Reshaping a nanobody against a thioredoxin-like protein

The target is a thioredoxin-like protein from Endogonales, possibly a single domain of it: MSFRDIVRLPILSIFHSPACSKSRATLAILERAIPTAGDPTVPRFRLDVVEYTKQPPTSTQLRLAAQYLGLQGEAVQAMLRPDAPKVRDVDEMIQVVGQDPARLERPIVVDWEGAKAVIGRPPERVEELIRERIEGKDE

The starting binder is a nanobody of 114 residues: DVQLQESGGGLVQAGGSLRLSCAASGSLFNQALVGWWRQAPGKEREFVARISNRGRTLLADSVKGRFTISIDSAENTLALQMNRLKPEDTAVYYCFAMLRNDYWGQGTQVTVSS

This is the structural model for those sequences.
Amino acid sequence: MSFRDIVRLPILSIFHSPACSKSRATLAILERAIPTAGDPTVPRFRLDVVEYTKQPPTSTQLRLAAQYLGLQGEAVQAMLRPDAPKVRDVDEMIQVVGQDPARLERPIVVDWEGAKAVIGRPPERVEELIRERIEGKDE
Amino acid sequence: DVQLQESGGGLVQAGGSLRLSCAASGSLFNQALVGWWRQAPGKEREFVARISNRGRTLLADSVKGRFTISIDSAENTLALQMNRLKPEDTAVYYCFAMLRNDYWGQGTQVTVSS
Repeated sequence: MSFRDIVRLPILSIFHSPACSKSRATLAILERAIPTAGDPTVPRFRLDVVEYTKQPPTSTQLRLAAQYLGLQGEAVQAMLRPDAPKVRDVDEMIQVVGQDPARLERPIVVDWEGAKAVIGRPPERVEELIRERIEGKDE
Repeated sequence: DVQLQESGGGLVQAGGSLRLSCAASGSLFNQALVGWWRQAPGKEREFVARISNRGRTLLADSVKGRFTISIDSAENTLALQMNRLKPEDTAVYYCFAMLRNDYWGQGTQVTVSS
């Protein structure tokens, strides 16, 4: 596999908290899915692990994640911890996370190219997203 | 850090074409998504088109069939071919790249006269 082949892999991001058991379990599921069956030196995707309390998601990342999760209006509350302030829409959710990134629900996994996302609660929800990525319908 | 510089904007009559270009200082293939957004006077910024590092594209419904997004790996440039332009396409067009940070160009004005 050439360097250019690795750079052209689809990118998945996980907004991860090492302190959260569901986030760690979701990350482990993702990591086990990276090697190609039959040739473990060939990765199937790039995994971007973001500790969101150290590197907060951008407003664009949050907006796209909400869209990919199919959340709008008050439903975006699902992207926040249960004790976070109530929000009325995506813009308010972005403000809440911008004020305190720890208020973000975790883990959130995004397939940017595939325009798909899941909240890994329970962690096994990420398995369908991975399967769709690996079986990938390009176009 | 990635720096983005747009070019190719201008004034064009309705029905005409323009090609926007965006030069990048860092590899566009290290970004999850690159694309174009636009902002008309008095309106919120809106999505136009994006392309993944593998060439998968998505265009806004309002521009499907008229606009084409492409990336030139040899030149490390992003392009937007805009055909059959309409007055409602008048806006500042921004080149955009994203993975861990949002990178935006300064914008290029496209004006479509009726």

The site combines a target loop around Arg8, a strand bearing Asp48, and helical surfaces carrying Gln61, Leu64, Trp112 and Glu113. All three of the nanobody's binding loops, CDR1 to CDR3, reach it. Residues are numbered sequentially along each chain, without an antibody numbering scheme. The structures and all effects on binding described here come from prediction, not from laboratory measurement. Each round makes one swap in the working design, the best sequence so far.

The first round changes arginine 54 to tyrosine in CDR2, and the modelled interaction gets much weaker. The arginine lies against the target's Arg8, Leu9 and Pro10 and forms salt bridges with its Glu113 and Asp138. With tyrosine, no reliable complex emerges. A ring can pack but cannot pair charges, which probably matters beside these acids. Arg54 stays.

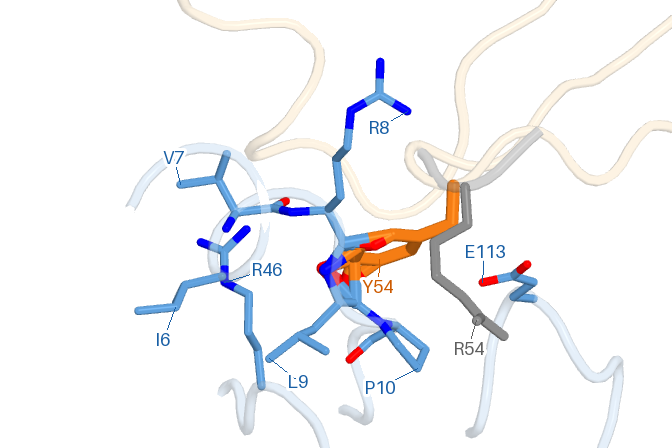
Arginine 54 (gray, the old side chain) to tyrosine (orange, the new one), with target residues including Arg8, Pro10 and Glu113 in blue. These views use one predicted model apiece and draw its polar contacts as dashes; the description keeps to bonds found in a majority of the models.

Swapping arginine 50 to isoleucine, also in CDR2, brings a large predicted loss. Arg50 hydrogen-bonds to the backbone of the target's Glu113, a bond that the short, nonpolar isoleucine side chain cannot make. The variant's placement is too uncertain to read contacts from, and the swap is dropped.

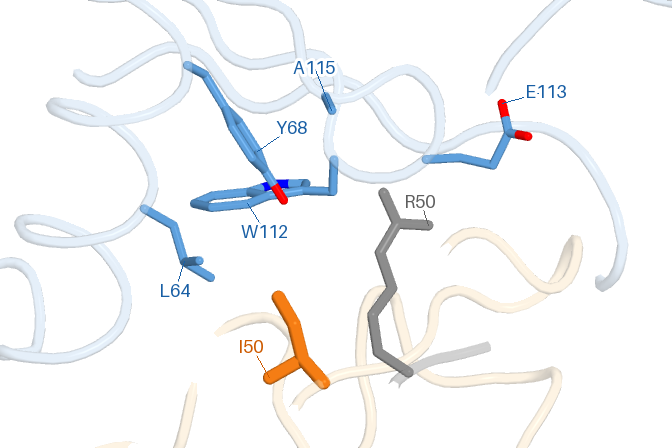
Arginine 50 to isoleucine, shown with the target's Tyr68, Trp112 and Glu113.

In CDR3, arginine 100 to lysine is predicted to be very harmful. The arginine forms a salt bridge with the target's Asp48, hydrogen-bonds to Gln55 and the backbone of Val49, and rests on Val50. The lysine variant finds no dependable pose and is discarded. Since lysine keeps the charge, the likely shortfall is arginine's broad guanidinium group, which can serve several partners at once.

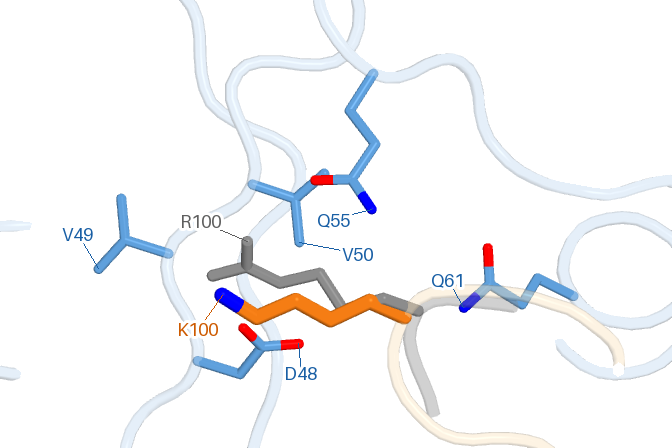
Arginine 100 to lysine, beside target residues Asp48, Val49, Val50 and Gln55.

With serine 52 changed to glutamate, the nanobody is expected to be a far weaker binder. This small CDR2 residue sits against the target's Glu113 and hydrogen-bonds to it. Glutamate would bring extra bulk and a second negative charge to that spot, which may be why no convincing pose results. The serine is retained.

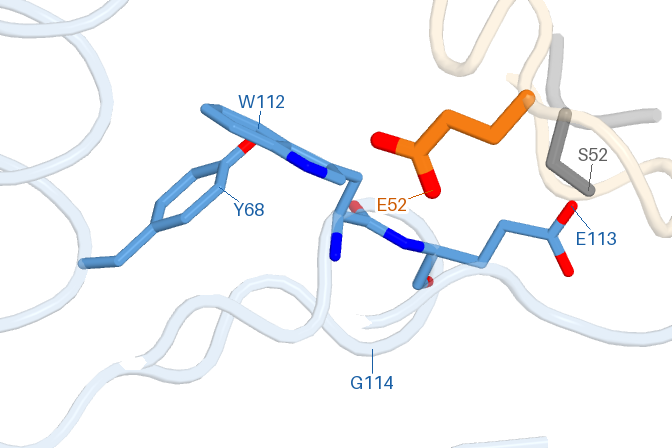
Serine 52 to glutamate, with the target's Trp112, Glu113 and Gly114.

The next round takes arginine 50 to tyrosine, and the variant is predicted to bind much worse. Again the complex is unresolved. Tyrosine can donate a hydrogen bond, unlike isoleucine, but neither has the flexible reach and charge that presumably let arginine engage the backbone of the target's Glu113. The working design is unchanged.

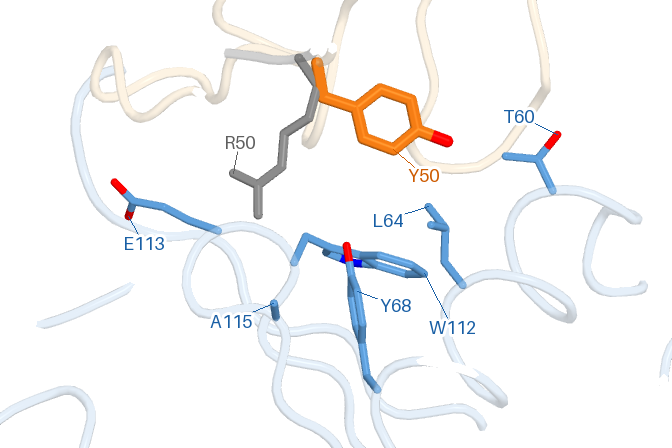
Arginine 50 to tyrosine, near Leu64, Trp112 and Glu113 of the target.

Changing phenylalanine 29 to glutamate in CDR1 gives a predicted gain. The phenylalanine packs against the target's Val7 and Arg8, whereas the glutamate forms a salt bridge with Arg8. Although the binder's Arg56 stops packing on the target's Asp138, an acid seems to suit this basic loop better than a ring does. Glu29 enters the working design.

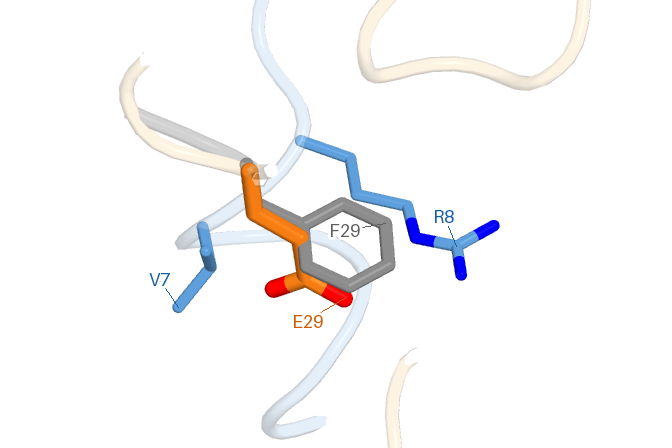
Phenylalanine 29 to glutamate, alongside the target's Val7 and Arg8.

The modelled interaction gets stronger when valine 34 becomes methionine. Neither side chain at this CDR1 position holds a lasting contact with the target at this stage, but the binder's Leu99 newly meets the target's Ile11. The benefit may be indirect, with the longer side chain adjusting how the loops sit. Met34 is carried forward.

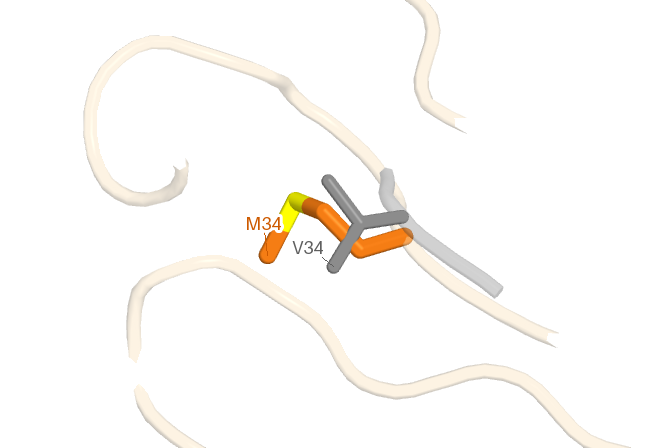
Valine 34 to methionine, with no target residue near enough to draw.

Phenylalanine 96 to tyrosine, at the base of CDR3, is predicted to be very harmful. Neither ring touches the target consistently, yet the salt bridge between the binder's Arg54 and the target's Asp138 disappears. The contacts do not explain how one added hydroxyl costs so much, and the swap is rejected.

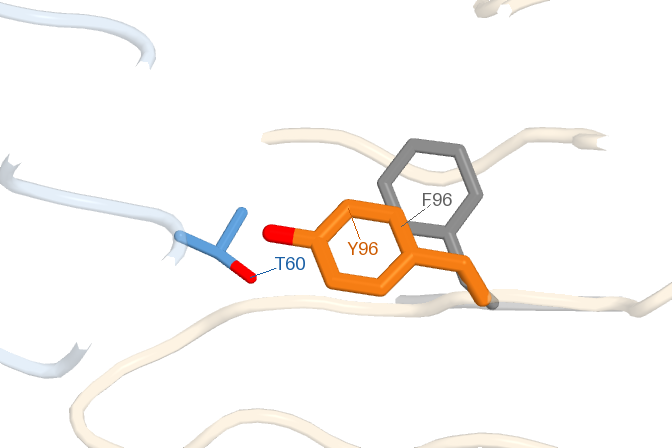
Phenylalanine 96 to tyrosine, shown with the target's Thr60.

A large predicted loss accompanies the swap of leucine 99 to threonine in CDR3. The backbone hydrogen bond to the target's Gln61 survives, but the side chain no longer packs on Ile11. New contacts elsewhere, including a salt bridge from the binder's Arg56 to the target's Glu113, do not compensate. The position probably needs more hydrophobic bulk than threonine offers, so Leu99 remains.

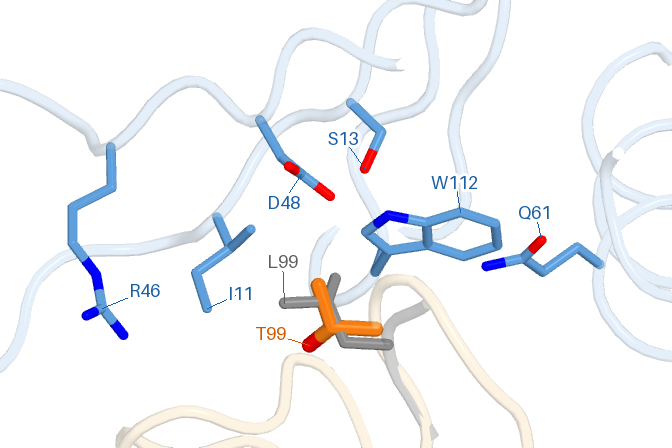
Leucine 99 to threonine, among the target's Ile11, Asp48, Gln61 and Trp112.

Replacing asparagine 101 with proline is predicted to be helpful. This CDR3 asparagine only grazes the target's Thr58, and proline makes no stable contact, but the nanobody shifts on the target. Its framework Trp37 now meets the target's Thr60 and Arg63, and its Ala32 takes over from Leu99 against Ile11, while its Asp102 loses a hydrogen bond to Thr60. Proline restricts the backbone and may hold the loop in a shape that favors this arrangement. It joins Glu29 and Met34 in the working design.

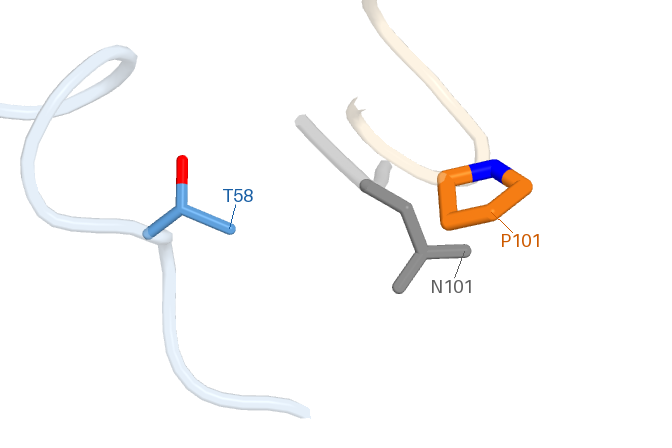
Asparagine 101 to proline, next to the target's Thr58.

When glutamate 29 is changed to methionine, the modelled interaction gets much weaker. In the working design's present pose, Glu29 hydrogen-bonds through its backbone to the target's Arg46. Methionine instead packs on Val7, as phenylalanine does, and the binder's Ile71 loses touch with the target's Phe3. A backbone bond does not itself require glutamate, so the acid's advantage may lie in a general attraction to nearby arginines. Glu29 is kept.

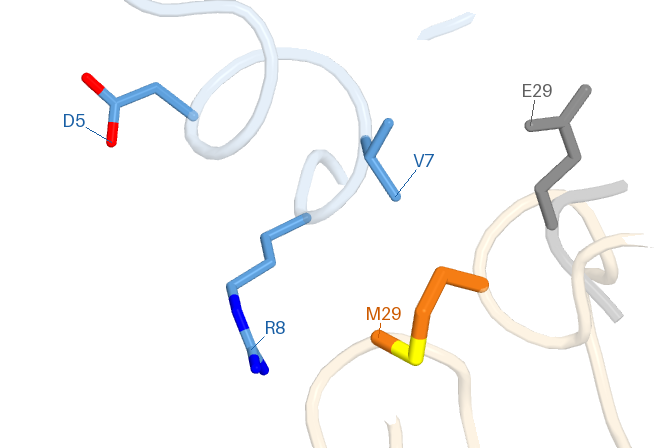
Glutamate 29 to methionine, with target residues Asp5, Val7 and Arg8.

Alanine 32 to leucine in CDR1 yields what is expected to be a much weaker binder. Both residues pack on the target's Ile11 and Trp112, but with leucine the pose moves. The binder's Asn53 and Arg54 lose hold of the target's Leu9, and its Ile71 leaves Phe3. The larger side chain appears to wedge the partners apart, and it is not adopted.

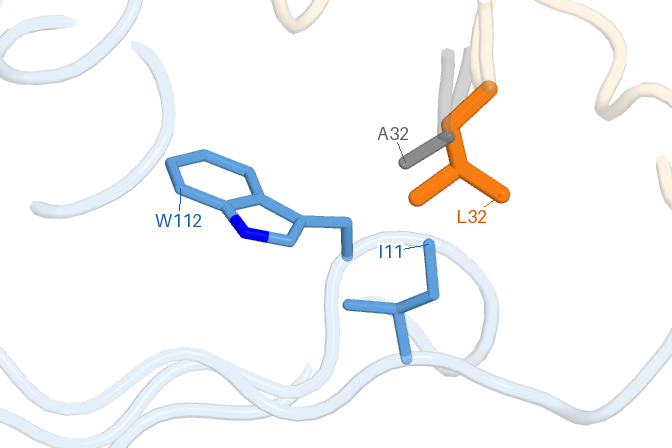
Alanine 32 to leucine, facing the target's Ile11 and Trp112.

At the neighboring position, leucine 33 to tryptophan causes a large predicted loss. Leucine rests on the target's Trp112, and tryptophan reaches Leu64 as well. The binder's Phe96 gains contact with the target's Thr60, but its framework residues Trp37 and Trp104 lose Arg63 and Thr60, respectively. The bulky ring seems to unsettle the surrounding fit, so leucine stays.

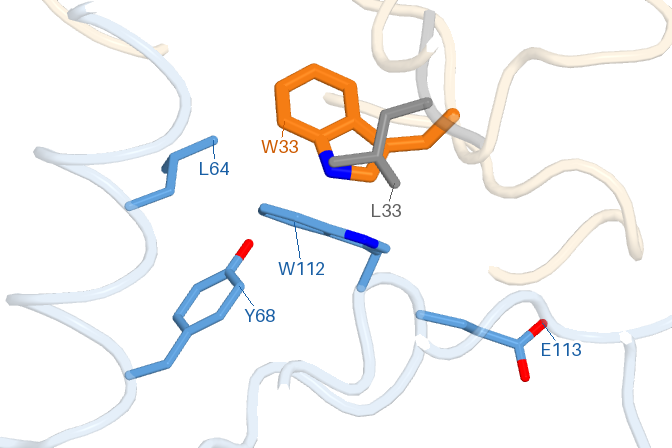
Leucine 33 to tryptophan, shown with Leu64, Tyr68 and Trp112 of the target.

The variant carrying alanine 32 to isoleucine is predicted to bind far worse. Isoleucine keeps the contact with the target's Ile11 but loses Trp112, and the binder's Leu99 comes away from Asp48. As with leucine, the binder's Asn53 and Arg54 release the target's Leu9, suggesting that there is little room beyond a methyl group here. Ala32 is retained.

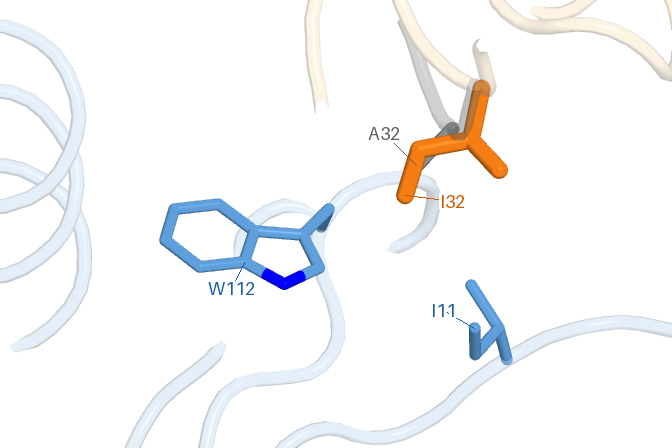
Alanine 32 to isoleucine, beside the target's Ile11 and Trp112.

Swapping asparagine 53 to serine in CDR2 makes the modelled interaction much weaker. Asparagine hydrogen-bonds to the backbone of the target's Leu9, while serine touches Ile6 instead. Despite gains elsewhere, the binder's Arg50 and Ser52 each lose a contact with the target's Glu113, and its Arg54 leaves Arg8. Serine is probably too short to keep the loop aligned, and the swap is set aside.

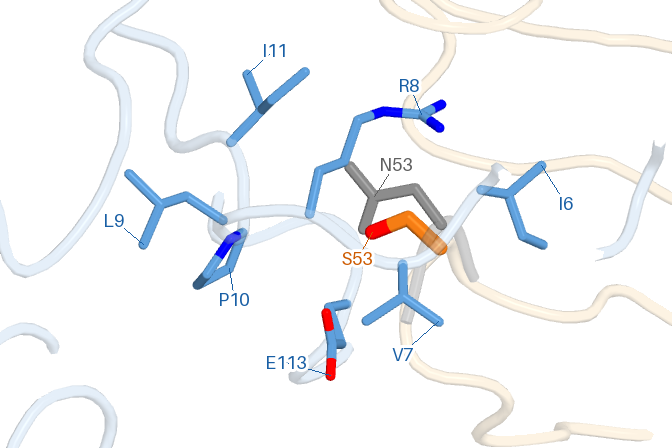
Asparagine 53 to serine, along the target's Ile6 to Ile11.

Aspartate 102 to leucine in CDR3 is predicted to be very harmful. The aspartate hydrogen-bonds to the target's Thr58 and Gln61. Leucine still packs on Thr58 but makes neither bond, and the binder's Trp104 loses Thr60. This polar patch apparently needs hydrogen-bond acceptors more than added hydrophobic surface, so Asp102 remains.

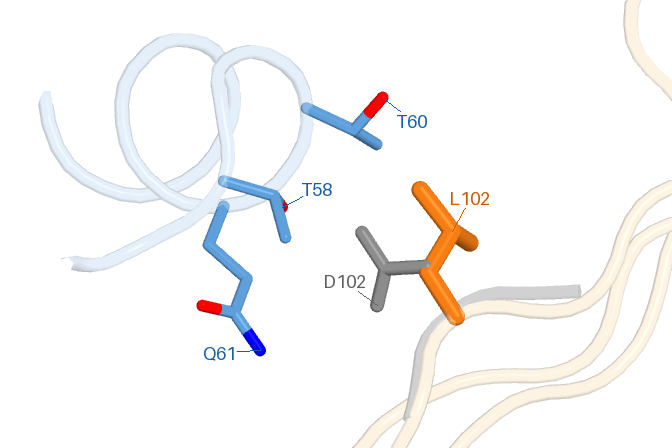
Aspartate 102 to leucine, with the target's Thr58, Thr60 and Gln61.

Changing glutamate 29 to valine produces a large predicted loss. No trustworthy pose is found, so the fate of the backbone bond to the target's Arg46 is unknown. Phenylalanine, methionine and valine all fare worse than glutamate here, consistent with a preference for charge over hydrophobic packing. The working design keeps its acid.

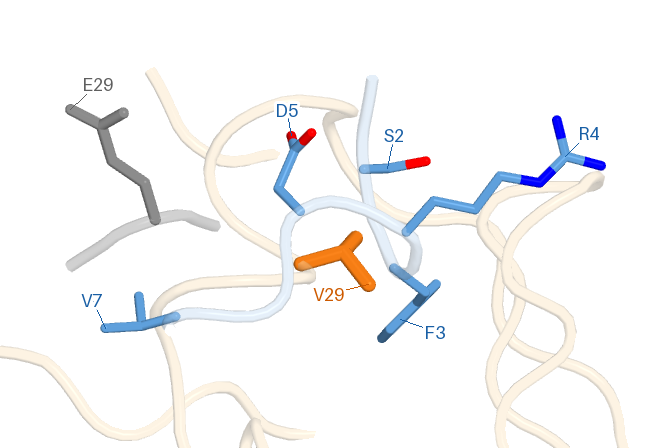
Glutamate 29 to valine, laid onto the earlier design's pose near the target's Phe3, Arg4 and Val7.

With arginine 54 swapped to asparagine, the nanobody is expected to be a far weaker binder. Arginine's packing on the target's Arg8, Leu9 and Pro10 and its salt bridge to Glu113 all vanish, and asparagine makes no lasting contact in their place. Relief from the like charge of the target's Arg133 is not enough. Taken with tyrosine, this suggests a need for a side chain that is both long and positive, and Arg54 stays.

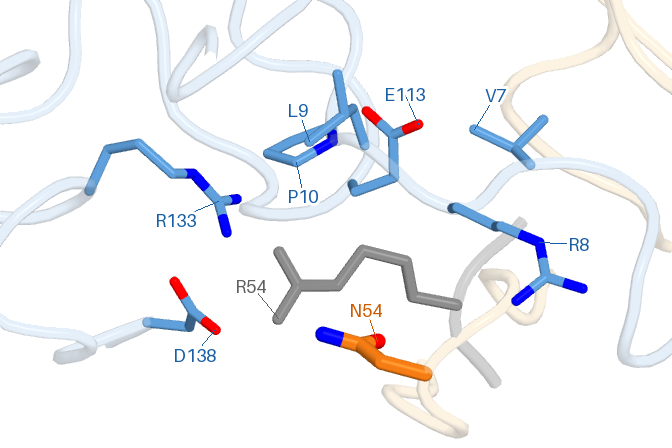
Arginine 54 to asparagine, among the target's Arg8, Pro10, Glu113 and Arg133.

The best design overall carries phenylalanine 29 to glutamate, valine 34 to methionine and asparagine 101 to proline: DVQLQESGGGLVQAGGSLRLSCAASGSLENQALMGWWRQAPGKEREFVARISNRGRTLLADSVKGRFTISIDSAENTLALQMNRLKPEDTAVYYCFAMLRPDYWGQGTQVTVSS

It is predicted to bind far better than the starting nanobody, and its interface is modelled with confidence. In this complex the target's Phe3 nestles among the binder's Ala24, Leu28, Met34, Ile71 and Leu78, giving the methionine a direct contact that it lacks when first introduced.

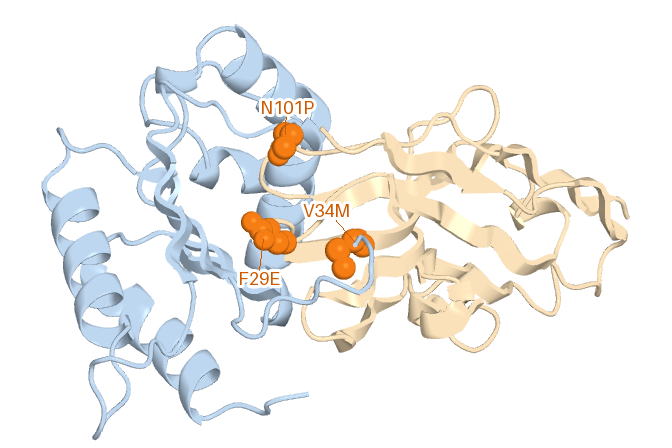
The whole final complex, with the target in pale blue, the binder in pale orange and the side chains that differ from the start as orange spheres.

Against this target, the predictions favor a polar CDR2 built around the target's Glu113 and Leu9, with arginines at binder positions 50 and 54, a small hydrogen-bonding serine at 52 and asparagine at 53. In CDR3 they favor Arg100 opposite the target's Asp48 and Asp102 opposite its Thr58 and Gln61. The hydrophobic patch around the target's Ile11 and Trp112 is best served by a close fit, with alanine at binder position 32 and leucines at 33 and 99. An acid at 29, methionine at 34 and proline at 101 complete the preferred set, the proline probably acting through loop shape. The modelled results argue against extra bulk at 32 or 33, an acid at 52, hydrophobic residues at 29 or 102, and even such modest changes as lysine at 100 or tyrosine at 96.